# Fitting a minibinder to the polymeric immunoglobulin receptor

This site posed a mixed chemical problem: exposed aromatic rings and prolines, many on loops, lay beside charged side chains of both signs. A binder had to cover the greasy surface while accommodating the charges around it.

The target was the polymeric immunoglobulin receptor of New World sparrows (Passerellidae), possibly a single domain of it. All structures and outcomes here were computed, and none was confirmed by experiment.

Target sequence: VDWWLFPFHFSSPVFGPREVHGVKGGSVTVKCFYPPTPMNKHDRKYWCRQKGSSCLTVVSSTFVAAAYQGRVTLTDHPQENHFLVNISALEMSDAGTFQCGVGINGRGLSFRVTLSVAEGNYNPGAPSNTIFLLFYQY

Starting 70-residue minibinder: SLEEKLKKMKQYQKNLMEMQQMMQEMEQKIRRNKENGGGDDVDEDEEQLREMQRFFRQYEQAYRQFLRSL

The binder met the target with two helices. Its Met19, Met22, Met23, Met52 and Phe55 gathered around target Phe15, while its Glu18, Lys29, Glu44 and Asp45 formed salt bridges. Each candidate was made from the incumbent, the best design so far, and compared with it. Every replacement below is in the binder.

## 1. Met17→Gln

With Met17→Gln, predicted binding was essentially unchanged, and the incumbent stayed. Neither side chain made steady contact with the target from this spot on helix 1, which probably explains the tolerance. Elsewhere, binder Gln48 lost its hydrogen bond to the backbone of target Arg112 and binder Phe55 left target Pro13, at no evident cost.

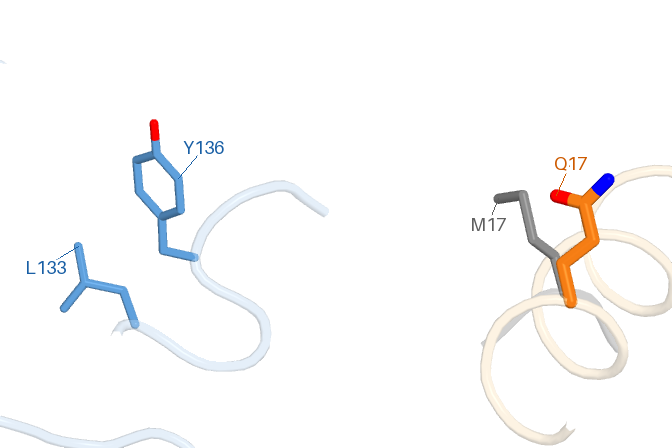
Met17→Gln is shown with target Leu133 and Tyr136, with the old side chain in gray, the new one in orange and the target's residues in blue. Only one of the repeated predictions is pictured each time, with dashes for its possible hydrogen bonds; the discussion ignores those that don't recur across predictions.

## 2. Glu25→Lys/Phe55→Trp

Our model suggested that Glu25→Lys/Phe55→Trp severely hindered recognition, and the candidate was dropped. It could not be placed reliably on the target. Binder Glu25 had made no steady contact, whereas Phe55, on helix 2, had nestled among target Pro13, Val14, Phe15, Phe33, Tyr34 and Pro35. A larger indole may not have fitted there, although the accompanying charge reversal could also have contributed.

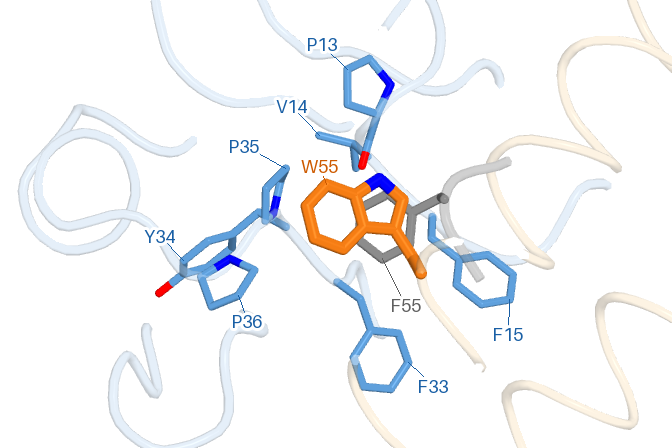
Phe55→Trp is shown with target Pro13, Val14, Phe15, Phe33, Tyr34, Pro35 and Pro36.

## 3. Tyr12→Trp/Asn15→Gln/Glu44→Arg/Asp45→Glu

For Tyr12→Trp/Asn15→Gln/Glu44→Arg/Asp45→Glu, computed affinity fell far below the incumbent's, and no dependable pose emerged. On helix 1, Tyr12 had only grazed target Asn81, while Asn15 had touched target Phe33 and hydrogen-bonded to the backbone of target Glu80. On helix 2, Glu44 and Asp45 had paired with target Arg112 and Arg18, respectively. Arginine facing arginine was a plausible liability, but lengthening the other side chains could have mattered too.

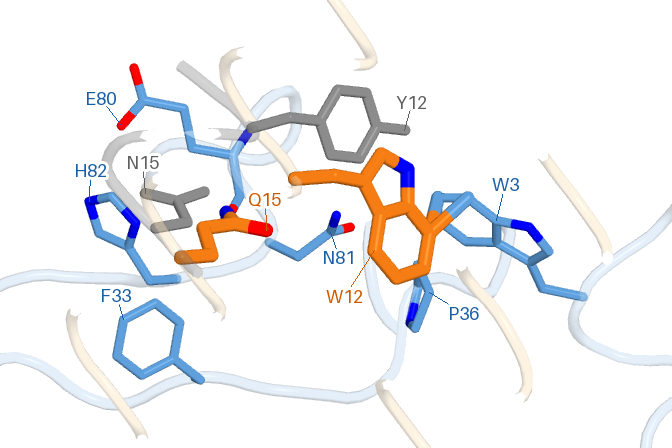
Asn15→Gln and Tyr12→Trp appear with target Trp3, Phe33, Pro36, Glu80, Asn81 and His82.

## 4. Lys29→Ile

Under Lys29→Ile, predicted affinity rose sharply, and this candidate became the incumbent. The lysine, on helix 1, had formed a salt bridge with target Glu19. Isoleucine instead lay against both target Arg18 and Glu19, and binder Arg32 took over the bridge. Binder Asp45 also settled against target Arg18 and gained a bridge to target Arg112, while binder Gln48 and Phe55 gave up some contacts.

Charged side chains have hydrocarbon stems, and covering these while a neighbor supplied the countercharge may have been the advantage.

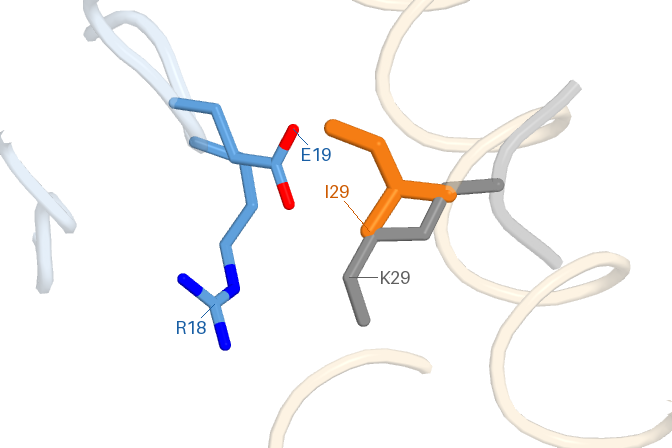
Lys29→Ile is shown beside target Arg18 and Glu19.

## 5. Gln48→Arg/Arg54→Tyr

With Gln48→Arg/Arg54→Tyr, modelled binding weakened, so neither replacement was kept. Binder Gln48 had rested on target Phe111 and hydrogen-bonded to the backbone of target Arg112. Arginine retained only the ring contact and brought positive charge near the target's arginines. Position 54 stayed peripheral, with tyrosine just brushing target His9 and Ser12. Position 48 was thus the likelier cause, though it was not tested alone.

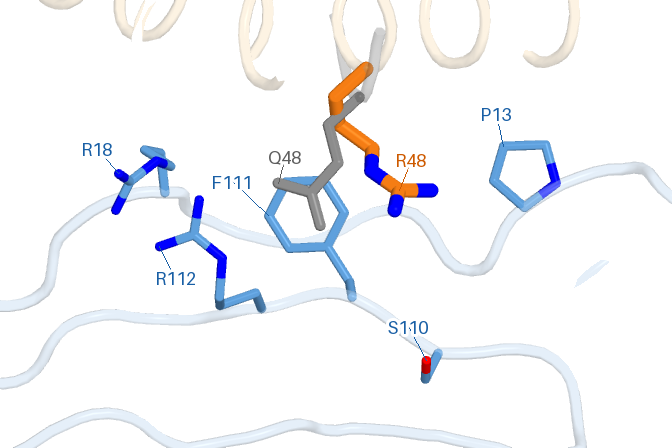
Gln48→Arg is shown with target Pro13, Arg18, Ser110, Phe111 and Arg112.

## 6. Glu18→Lys

The model suggested that Glu18→Lys greatly impaired recognition, and the incumbent stood. No trustworthy pose was found. The glutamate, on helix 1, had formed a salt bridge with target Lys31, which already had binder Lys14 nearby. Reversing the charge presumably turned an attraction into a cluster of repelling lysines.

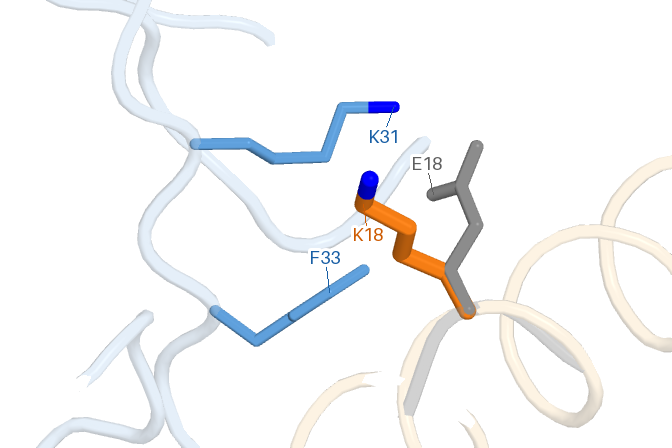
Glu18→Lys, laid onto the earlier design's pose, appears with target Lys31 and Phe33.

## 7. Lys14→Pro/Met52→Phe

For Lys14→Pro/Met52→Phe, predicted affinity declined steeply, with no credible placement on the target, and the pair was discarded. Removing binder Lys14 might have relieved repulsion from target Lys31, but proline lacks the backbone NH that a helix needs. Meanwhile, a rigid ring replaced the flexible Met52 that had lain against target Phe15 and Phe111. Either helix distortion or crowding could account for the result.

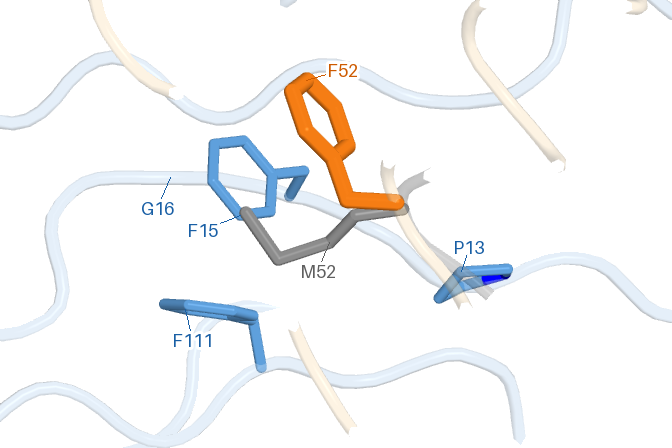
Met52→Phe is shown with target Pro13, Phe15, Gly16 and Phe111.

## 8. Gln11→Tyr/Gln48→Val

Under Gln11→Tyr/Gln48→Val, expected affinity went down, and the incumbent remained. Tyrosine, early in helix 1, kept the contact with target Glu80 and added target Gln79. Valine still touched target Phe111, but its side chain could not hydrogen-bond to the backbone of target Arg112. This echoed candidate 5, although both carried a second replacement, and candidate 1 had lost that bond without penalty.

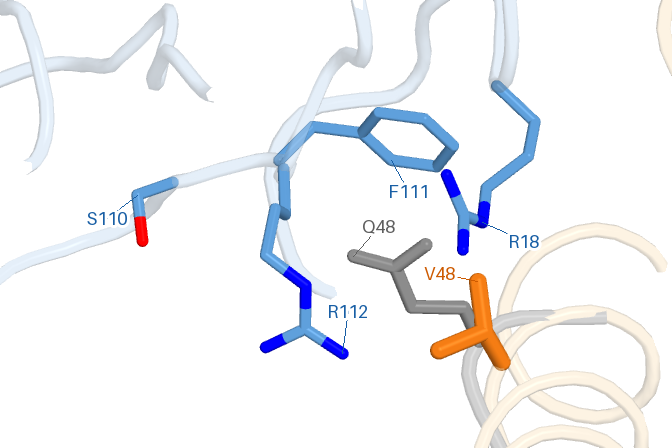
Gln48→Val appears with target Arg18, Ser110, Phe111 and Arg112.

## 9. Met22→Glu

With Met22→Glu, predicted binding weakened, and methionine was retained. From helix 1 it had covered target Phe15, Gly16 and Phe33, whereas glutamate touched Phe15 and Pro17. Hydrogen bonds from binder Asn15 to the target Glu80 backbone and from binder Tyr59 to target Asn81 also disappeared. A carboxylate is costly to strip of water, and this nonpolar patch probably offered little in return.

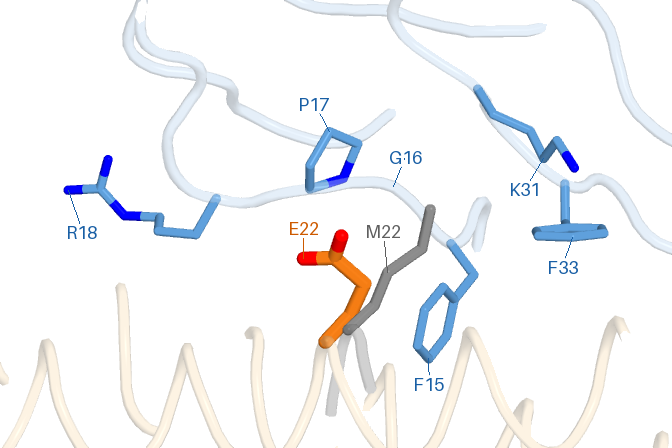
Met22→Glu is shown with target Phe15, Gly16, Pro17, Arg18, Lys31 and Phe33.

## 10. Glu51→Thr

Our model suggested that Glu51→Thr had little effect on recognition, so the incumbent was kept. The glutamate, on helix 2, had leaned against target Pro13. The shorter threonine made no steady contact, but binder Phe55 regained its touch on that proline, perhaps making up the difference.

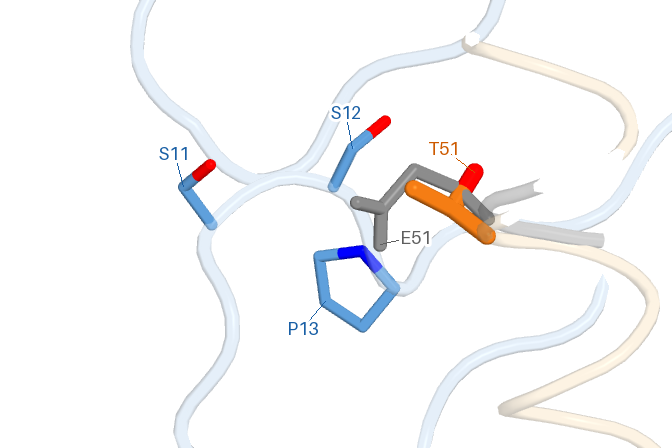
Glu51→Thr appears with target Ser11, Ser12 and Pro13.

## 11. Gln11→Glu

For Gln11→Glu, computed affinity dropped below the incumbent's, and the replacement was not kept. Both side chains lay against target Glu80, so the shape changed little while a negative charge arrived beside another. Repulsion was a reasonable explanation. Binder Tyr59 also lost its hydrogen bond to target Asn81, while gaining contact with target Phe8.

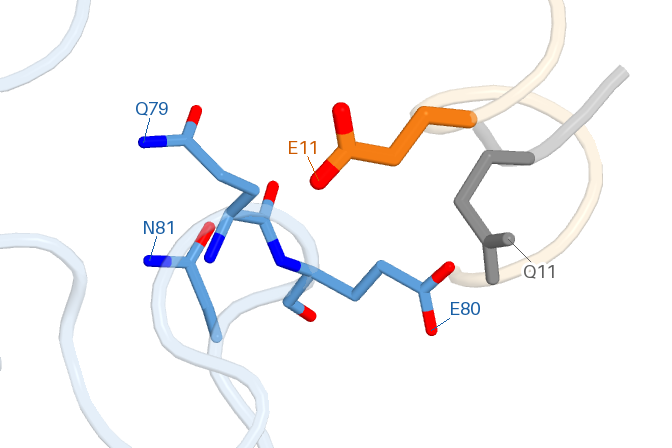
Gln11→Glu is shown with target Gln79, Glu80 and Asn81.

## 12. Ala62→Leu/Gln65→Met

Under Ala62→Leu/Gln65→Met, predicted affinity went up, and both replacements entered the incumbent. Near the end of helix 2, Ala62 had made no steady contact and Gln65 had only skimmed target Trp3. Leucine reached target Phe8, Phe10 and Pro36, and methionine met target Phe8. Binder Phe55 and Tyr59 also picked up target Phe10. The pair appeared to extend the hydrophobic interface over the target's aromatic loop, though their separate shares were unknown.

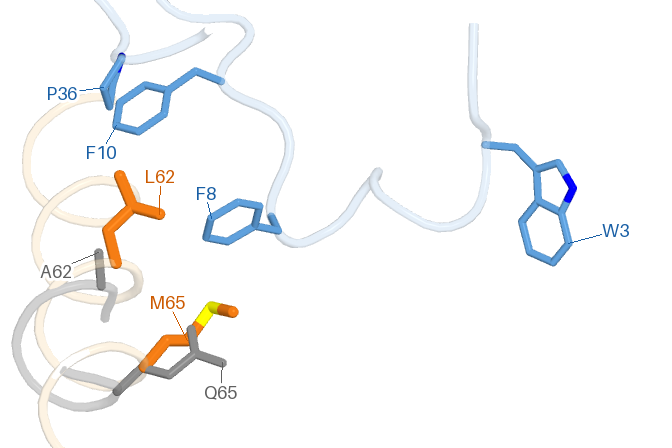
Ala62→Leu and Gln65→Met appear with target Trp3, Phe8, Phe10 and Pro36.

## 13. Lys8→Gln/Met52→Gln

With Lys8→Gln/Met52→Gln, modelled binding was about the same, and the incumbent stayed. Binder Gln8 came only into faint contact with target Gln79. Gln52 preserved methionine's contacts with target Phe15 and Phe111 and added a hydrogen bond to the backbone of target Gly16. The cost of burying an amide may have offset that bond, as may the contacts that binder Tyr59 and Leu62 lost with target Phe10 and Phe8.

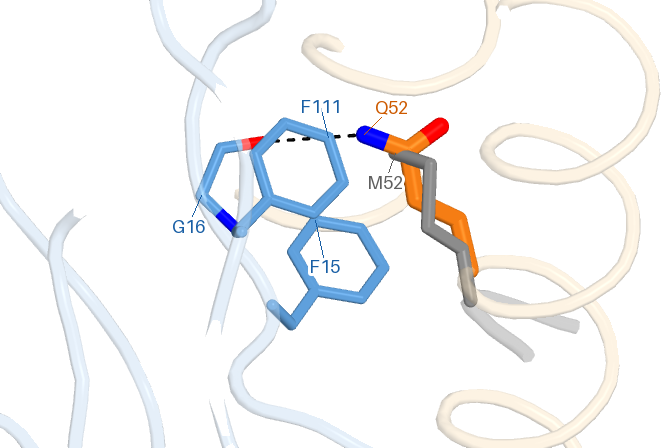
Met52→Gln is shown with target Phe15, Gly16 and Phe111.

## 14. Glu18→Gln/Met19→Asn/Gln48→Glu/Leu62→Met

The model suggested that Glu18→Gln/Met19→Asn/Gln48→Glu/Leu62→Met strongly hindered recognition, and the candidate was set aside without a reliable pose. Gln18 removed the charge that had paired with target Lys31, and Asn19 put a short polar group where methionine had covered target Phe15 and Phe33. Glu48 lacked the amide that had bonded to the target Arg112 backbone, and Met62 altered the contact with the aromatic loop. The blame could not be divided among them.

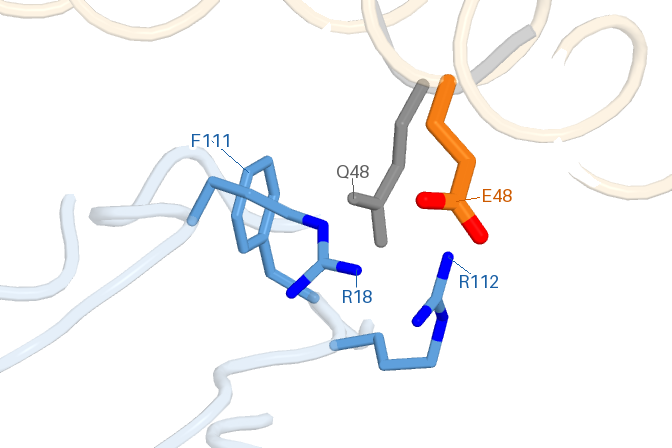
Gln48→Glu, laid onto the earlier design's pose, appears with target Arg18, Phe111 and Arg112.

## 15. Glu25→Gln/Met26→Ser/Glu44→Leu/Met52→Gln

For Glu25→Gln/Met26→Ser/Glu44→Leu/Met52→Gln, predicted affinity improved, and the whole set was carried forward. Position 25 still made no steady contact. Ser26 largely withdrew from target Arg18, and Leu44 gave up the salt bridge to target Arg112. Gln52 again touched target Phe15 and Phe111 and bonded to the Gly16 backbone, while binder Met22 regained target Phe33.

The contacts did not readily explain the gain. Gln52 had brought no net benefit in candidate 13, so it could not simply be given the credit.

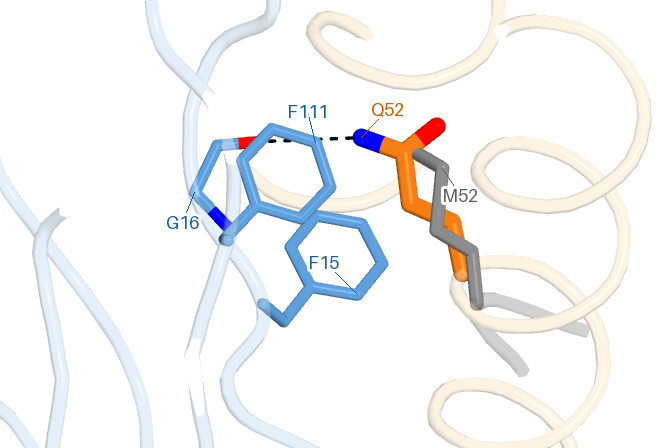
Met52→Gln is drawn with target Phe15, Gly16 and Phe111.

## 16. Gln11→His/Glu51→Tyr/Gln52→Ala/Leu62→Ala

Under Gln11→His/Glu51→Tyr/Gln52→Ala/Leu62→Ala, expected affinity fell sharply, and the incumbent held. His11 and Tyr51 kept the contacts with target Glu80 and Pro13. Ala52 retained target Phe15 but lost Phe111 and the Gly16 hydrogen bond, while Ala62 exchanged target Trp3 and Pro36 for Trp4. The pose shifted, and binder Phe55 left target Phe10 and Ser12 for Phe8. Shortening two interface side chains may have unseated helix 2, although neither change was isolated.

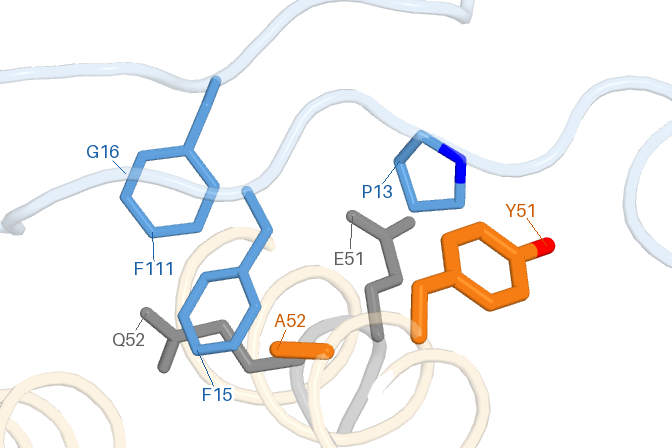
Gln52→Ala and Glu51→Tyr appear with target Pro13, Phe15, Gly16 and Phe111.

## What this target wants from a binder

The best design was candidate 15, which carried Glu25→Gln/Met26→Ser/Lys29→Ile/Glu44→Leu/Met52→Gln/Ala62→Leu/Gln65→Met. It was predicted to bind far better than the starting design, with a confidently modelled interface.

Final sequence: SLEEKLKKMKQYQKNLMEMQQMMQQSEQIIRRNKENGGGDDVDLDEEQLREQQRFFRQYEQLYRMFLRSL

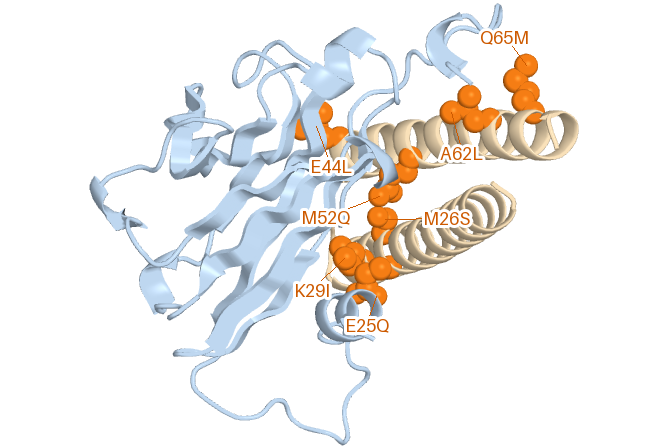
The whole final complex is shown with the target in pale blue, the binder in pale orange and the side chains that differ from the start as orange spheres.

The predictions favored a nonpolar center, with binder Met19, Met22, Met23 and Phe55 around target Phe15 and, apart from Met23, Phe33. They also favored hydrophobic side chains at both ends: Ile29 against target Arg18 and Glu19, and Leu62 with Met65 against the patch formed by target Trp3, Phe6, Phe8 and Pro36.

Around that center, the favored design matched charges, pairing binder Glu18 with target Lys31, Arg32 with target Glu19, and Asp45 with target Arg18 and Arg112. Neutral amides at binder positions 15, 48 and 52 hydrogen-bonded to the target's backbone, though methionine also served at 52. Positions 17 and 51 tolerated the polar replacements tried there alone.

The clearest things to avoid, according to the predictions, were a positive charge at binder position 18 and a negative charge at 11 or 22. Tryptophan at 55, phenylalanine at 52, proline at 14, alanine at both 52 and 62, and replacements for Gln48 also accompanied predicted losses, but only in combinations, so those warnings were less certain.